The starting design was a 66-residue minibinder with two helices, set against a DUF4168 domain-containing protein from Polaribacter. The target sequence may represent just one domain of that protein.

Target: MKKVVLLVFIVLISLSTYSQKRFETAAKTTVEKMQKVISISEAEAEAIYKVELNSNKKRAEVRKENAGNKTEIQALMKEINQDKFQEIRKIIGKKKFQEWSSFLKEERSKK

Starting binder: DSERDALEMMLMQTMEEMDELEEELQMLMNSGGANNPAARQRIRQLRQQLRQNRKALQVLMRILDD

The two are predicted to dock like this:
């Protein structure tokens, strides 16, 4: 009994740690892609990483808190993404944000 | 100009939403979801949402390319 409860607890802790690492990896991947496409400083990259990571966590929280309500989840996701892009634009400025958006637009049009 | 800036934001949001929908669709397809009636319904909904977003994206891209 006690060993089974401990194993369940360890599995639950491991799942939480895996989710945090996945969010960190996704944020790092996005920043690394941006660094290859536009000229951003190390300070700007760190700030964008924090914005991306926070947004990933917020999206996960929204899905968990609103499970089963797909319409509410979609509305909250749109708000989170809007806030994320506004913060990034503030960090890198309008010109570099436009360079980044142009790259993504071109990349998607090649699909 | 501020109108063009707002349209660029809308473009970025539309592309992000499409990426999220495409990721969910891919996960359902990879998990064998086509063999599950509830998953098949979600797949149809995702495809319809992607079609709507693709049309919106095309309009936004056309406006911004002027």

The binder's first helix made most of the contacts, lying along a largely helical surface rich in lysine and arginine. Its M9, M12 and M15 rested on a patch that included the target's F85, F97 and L104, while its acidic side chains paired with the positive charges nearby. The second helix touched the target more sparsely.

All structures and binding effects described here are model predictions, and none is an experimental finding. Each mutant was compared with the parent sequence, meaning the best design up to that point.

## Mutant 1: M12A

M12A was predicted to be very harmful. The binder's M12, in the first helix, had nestled against the target's F85, F97, S101 and L104. With alanine there, the complex could not be modelled with confidence. A lone methyl group probably could not fill the space that methionine had occupied.

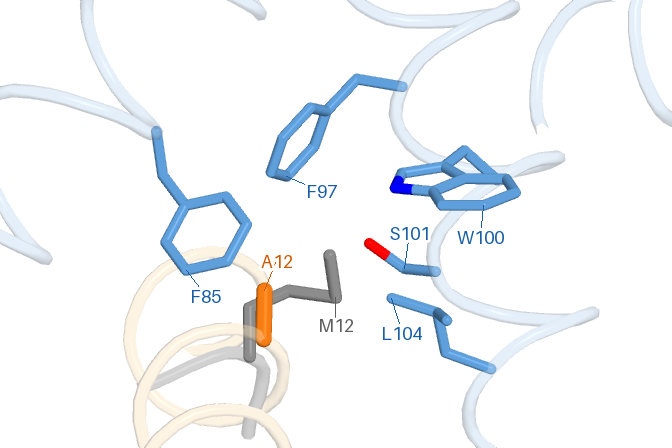
M12A beside the target's F85, F97, W100, S101 and L104, with the old side chain in gray, the new one in orange and target residues in blue. Only one of the repeated predictions is pictured each time, with dashes for its possible hydrogen bonds; only those that persist from model to model count as bonds in the text.

## Mutant 2: M15I and E20D

Together, M15I and E20D were predicted to be harmless, with no real gain. Isoleucine at binder position 15 kept methionine's contacts with the target's L104 and R108 but lost K105. The shorter aspartate at 20 gave up a hydrogen bond to the target's N81 and only grazed that area, while the binder's M61 picked up the target's R108. Neither change was kept.

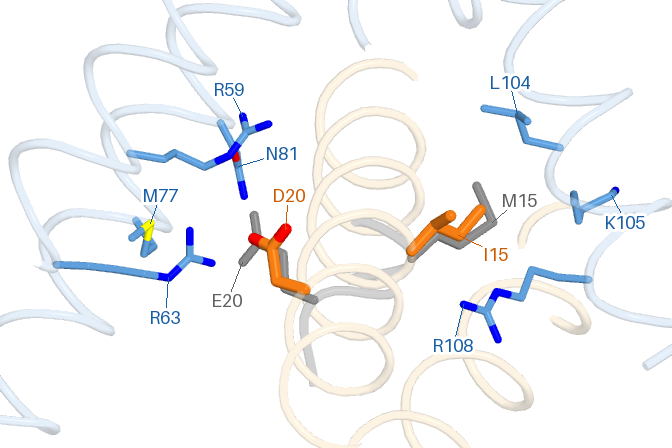
M15I and E20D with the target's R59, R63, M77, N81, L104, K105 and R108.

## Mutant 3: D19E

The prediction for D19E was neutral. The binder's D19 had formed a salt bridge with the target's R108, and the longer glutamate reached K111 as well. Exposed ion pairs compete with water, which may explain why the extra one brought no benefit. The parent sequence stayed as it was.

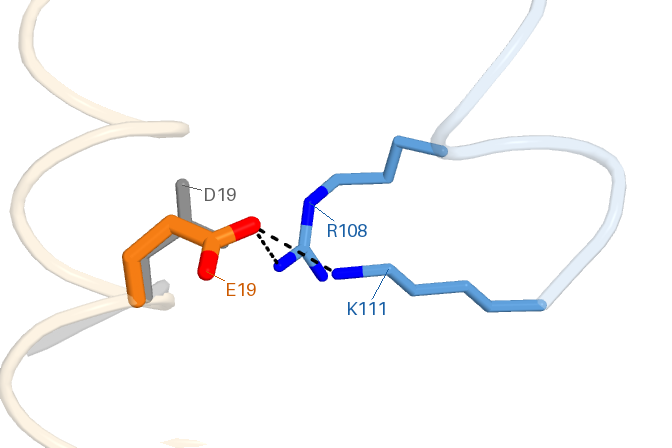
D19E with the target's R108 and K111.

## Mutant 4: E16L and E22Q

Combining E16L with E22Q was predicted to be harmful. Leucine at binder position 16 still lay against the target's N81 and F85 but could not replace glutamate's salt bridge to K84. Glutamine at 22 lost the bridge to the target's R108 and found no stable partner. Losing these polar links may have been the cost, though the two changes could not be judged separately.

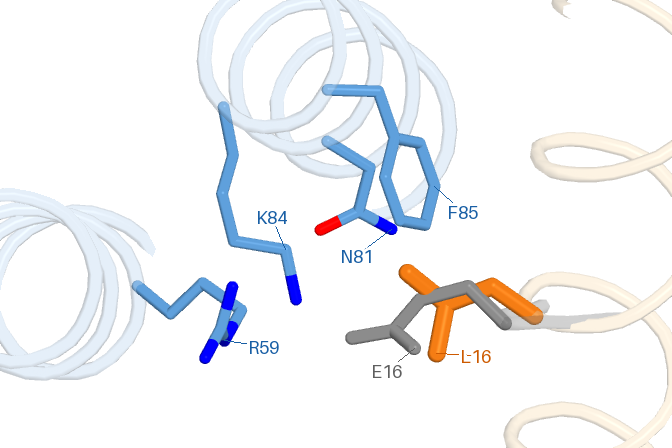
E16L with the target's R59, N81, K84 and F85.

## Mutant 5: E24F

E24F was predicted to do severe harm. The binder's E24, farther along the first helix, had paired with the target's K70, and the mutant yielded no reliable bound structure. A bulky aromatic ring may have suited this charged spot poorly, but there were no new contacts to check that idea against.

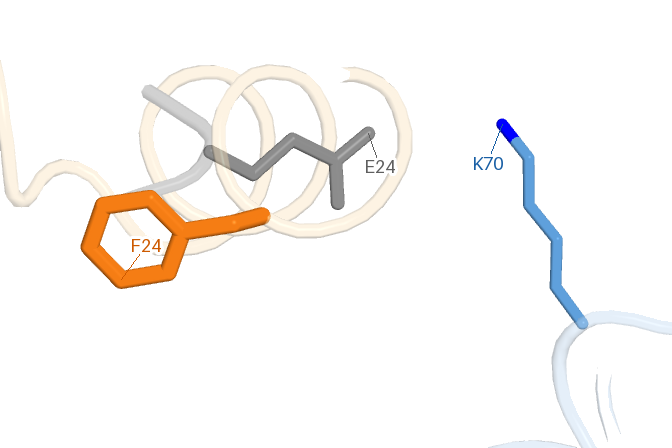
E24F with the target's K70.

## Mutant 6: E8L

E8L came out as harmless in the prediction, but no better than the parent sequence, and was not kept. The binder's E8 had leaned on the target's F97, Q98 and S101, hydrogen bonding to the serine. Leucine retained Q98 and S101 while losing F97 and the hydrogen bond, so that bond appeared dispensable.

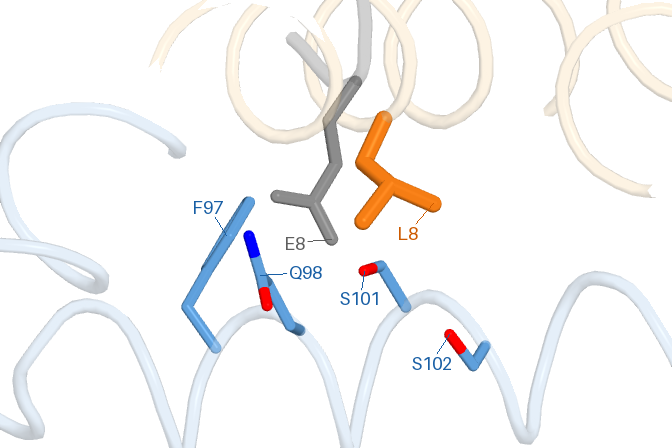
E8L with the target's F97, Q98, S101 and S102.

## Mutant 7: M12K

M12K was predicted to be highly harmful. As with alanine, no trustworthy complex emerged to replace methionine's fit against the target's F85, F97, S101 and L104. Lysine is long and flexible like methionine, but its charged tip is costly to bury among hydrophobic groups. Length alone was apparently not enough here.

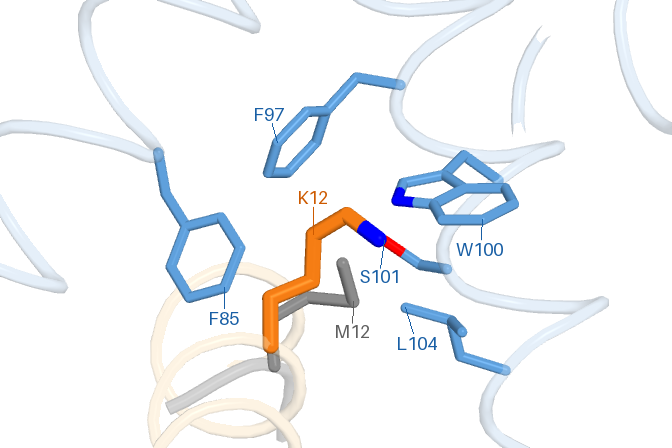
M12K with the target's F85, F97, W100, S101 and L104.

## Mutant 8: R4E and M9I

The pair R4E and M9I was predicted to be helpful. The binder's R4 had lacked a lasting partner, whereas glutamate formed a salt bridge with the target's K94. At binder position 9, isoleucine kept the target's Q86 and F97, gave up F85 and R89, and added Q82. Nearby, the binder's M12 now reached the target's W100.

Better charge matching, a snugger fit or both could have been responsible. Both changes entered the parent sequence.

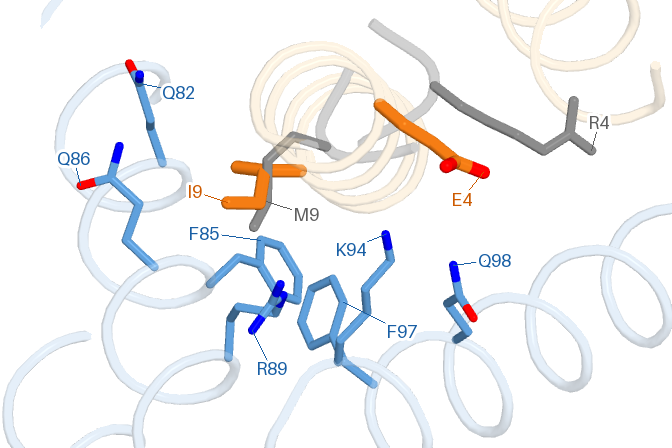
M9I and R4E with the target's Q82, F85, Q86, R89, K94, F97 and Q98.

## Mutant 9: M10K

A helpful effect was predicted for M10K. Neither methionine nor lysine at this first-helix position made stable contact with the target. Elsewhere, the binder's E17 settled against the target's K78, and the binder's D5 lost its bridge to the target's K94. These shifts did not clearly explain the gain, although lysine generally suits an exposed helix surface better than methionine. M10K joined the parent sequence.

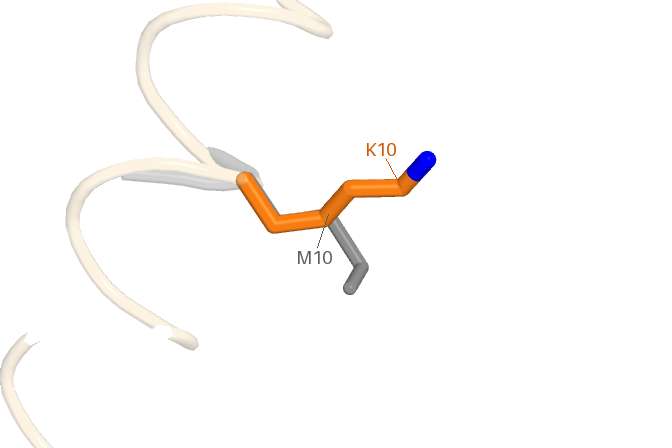
M10K, with no target residue close enough to be drawn.

## Mutant 10: M15I and Q49F

M15I with Q49F was predicted to be very harmful. Isoleucine at binder position 15 held on to the target's L104 and K105 but this time lost R108. On the second helix, Q49 had hydrogen bonded to the target's Q74, and phenylalanine found nothing to rest on. Either loss could have contributed.

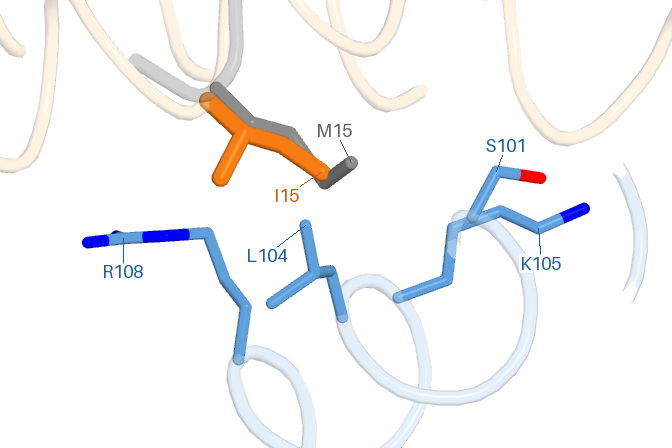
M15I with the target's S101, L104, K105 and R108.

## Mutant 11: I9Q

For I9Q, the prediction was strongly harmful. The binder's I9 had sat against the target's Q82, Q86 and F97. Glutamine merely brushed Q82, Q86 and R89, and the binder's M12 lost touch with the target's W100. Since methionine and isoleucine had both reached F97, this position seemed to need a hydrophobic side chain.

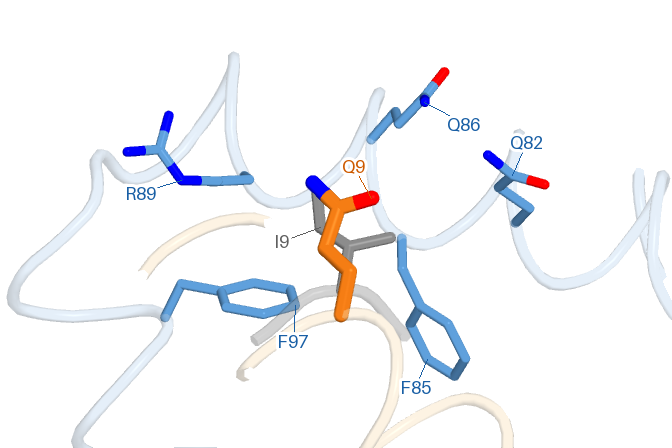
I9Q with the target's Q82, F85, Q86, R89 and F97.

## Mutant 12: M15I and R42E

Pairing M15I with R42E was predicted to be harmful. The binder's R42, on the second helix, had placed a positive charge close to the target's K70, and glutamate turned that into a salt bridge. Isoleucine at 15, however, again lost the target's R108. The charge reversal looked sensible, but any benefit it had was hidden in the combined result.

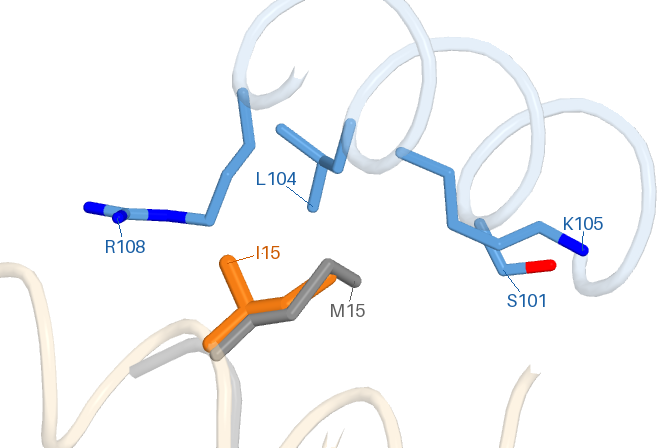
M15I with the target's S101, L104, K105 and R108.

## Mutant 13: Q13A

Q13A was predicted to be harmless, leaving the parent sequence in place. The binder's Q13 had touched the target's K78 and Q82, while alanine touched N81 and Q82. The binder's E20 also lost its hydrogen bond to the target's N81. Unlike its neighbour at 12, position 13 seemed not to need a long side chain.

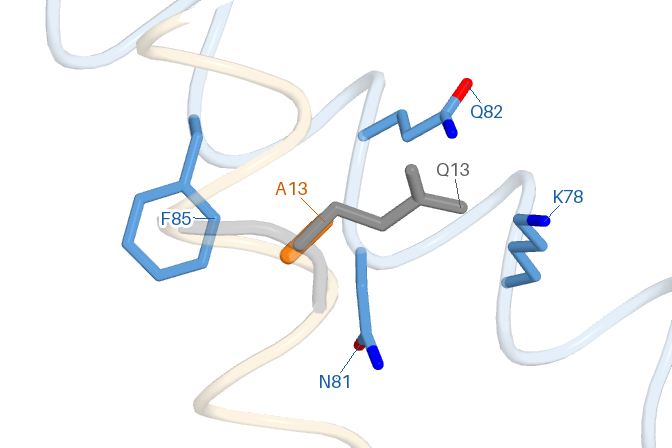
Q13A with the target's K78, N81, Q82 and F85.

## Mutant 14: E16N and Q49F

A harmful result was predicted for E16N plus Q49F. Asparagine at binder position 16 hydrogen bonded to the target's N81 and stayed against F85, but it lost glutamate's link to K84, perhaps because it was too short. Phenylalanine at 49 lay against the target's Q74 without glutamine's hydrogen bond. The harm could not be assigned to either change alone.

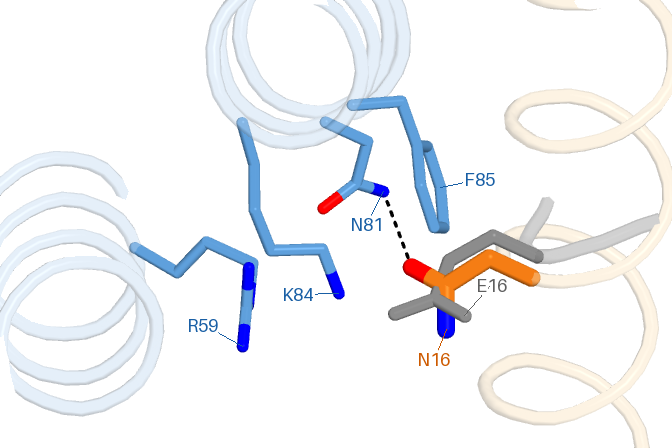
E16N with the target's R59, N81, K84 and F85.

## Mutant 15: E8H

E8H was predicted to be harmful. Histidine preserved glutamate's contacts with the target's F97, Q98 and S101, including the hydrogen bond, so the local contacts offered no explanation. Farther along, the binder's M12, Q13 and E17 lost the target's W100, Q82 and K78, respectively. Given that leucine had been tolerated, the ring may have mattered more than the lost charge, perhaps by nudging the helix.

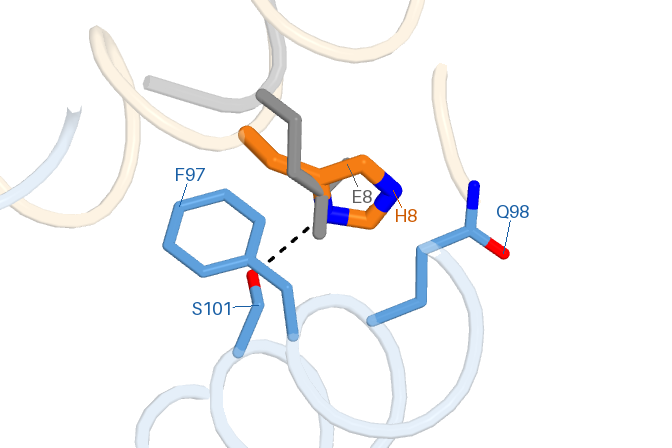
E8H with the target's F97, Q98 and S101.

## Mutant 16: D19G

The predicted effect of D19G was negligible, and the change was not kept. In the parent sequence, the binder's D19 now bridged to the target's R108 and K111, whereas glycine only skimmed R108. With both a longer side chain and none at all proving harmless, these salt bridges probably contributed little.

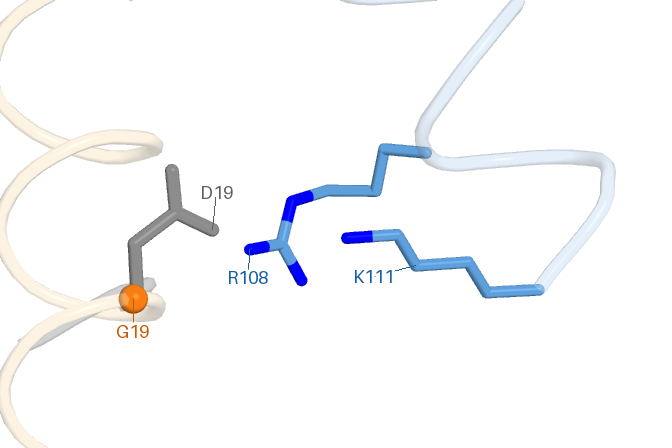
D19G with the target's R108 and K111.

## Mutant 17: M12I

M12I was predicted to cause serious harm. Isoleucine kept the target's F85, F97 and S101 but missed W100 and L104, which methionine had reached. The binder's Q13 and E17 also came away from the target's K78. Alongside alanine and lysine, this shorter, branched residue suggested that the site required both reach and nonpolar character.

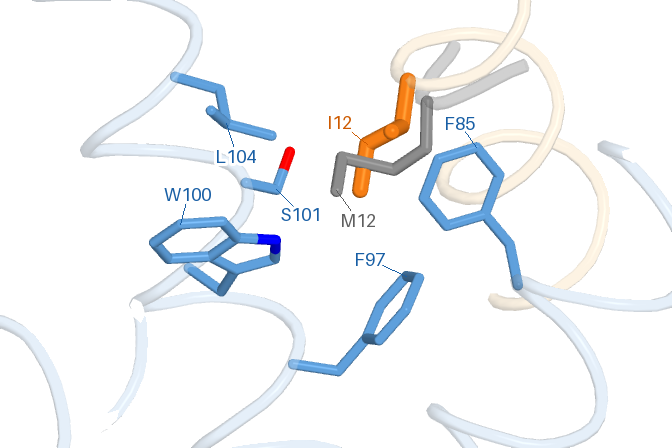
M12I with the target's F85, F97, W100, S101 and L104.

## Mutant 18: E16Q

E16Q was predicted to be helpful. Glutamine kept glutamate's packing against the target's N81 and F85, and replaced the K84 salt bridge with hydrogen bonds to N81 and K84. A neutral amide can both donate and accept hydrogen bonds, and may be easier to tuck beside a phenylalanine. Leucine and asparagine, each tried with another change, had both missed K84, consistent with a need for length as well as polarity. E16Q was carried into the parent sequence.

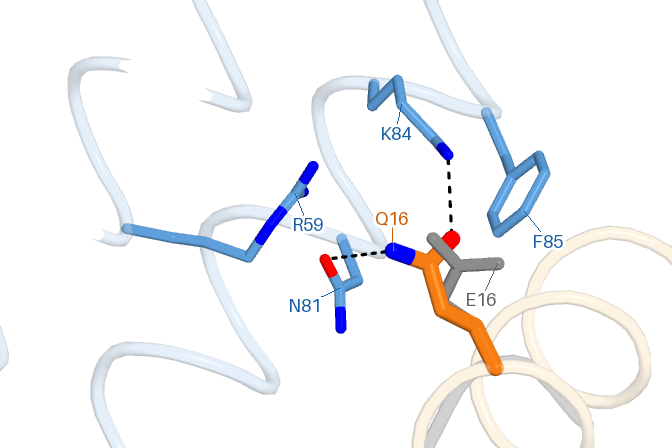
E16Q with the target's R59, N81, K84 and F85.

## Mutant 19: M15I

On its own, M15I was predicted to be harmful. Isoleucine retained the target's L104 and K105 but lost R108, and the binder's Q16 lost its hydrogen bond to the target's N81. Every harmful mutant containing M15I had lost R108 at this position, while the harmless one had kept it. Methionine's longer reach probably made that contact more dependable, and M15 stayed.

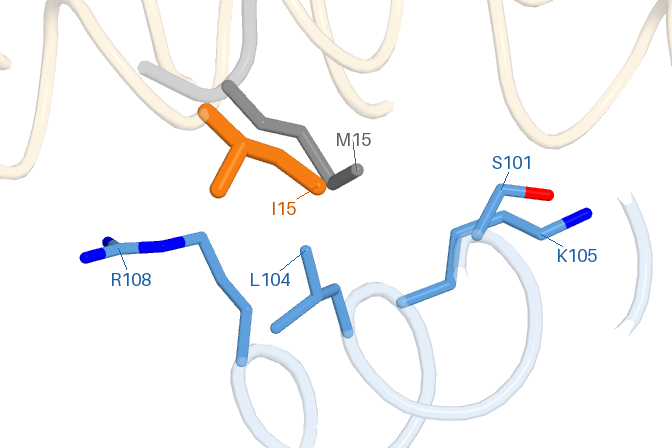
M15I with the target's S101, L104, K105 and R108.

## What this target wants from a binder

The best design was mutant 18, carrying R4E, M9I, M10K and E16Q. It was predicted to be far better than the starting design, and its interface was modelled with confidence.

Final binder: DSEEDALEIKLMQTMQEMDELEEELQMLMNSGGANNPAARQRIRQLRQQLRQNRKALQVLMRILDD

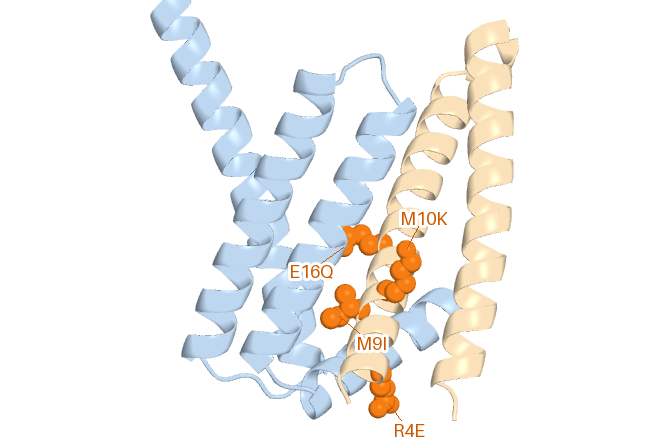
The whole final complex, with the target in pale blue, the binder in pale orange and the side chains that differ from the start as orange spheres.

The predictions favored a helix that presented hydrophobic side chains at binder positions 9, 12 and 15. Position 12 needed methionine's long, nonpolar reach across the target's F85, F97, W100, S101 and L104. Position 9 suited isoleucine or methionine against the target's F97, and position 15 did best with methionine spanning the target's L104, K105 and R108.

Around that core, the predictions favored glutamine at binder position 16, linking the target's N81 and K84, and lysine at 10, away from the target. Glutamate at 4 complemented the target's K94, though it was only tested together with M9I. Positions 13 and 19 were forgiving, and 8 accepted glutamate or leucine.

The choices to avoid, by these predictions, were small, charged or branched residues at binder position 12, glutamine at 9, isoleucine at 15, histidine at 8 and phenylalanine at 24. Phenylalanine at 49 was suspect, but was never tested alone. Although the target surface was rich in positive charge, an extra salt bridge did not guarantee a predicted gain, and keeping the hydrophobic core well fitted was the more consistent guide.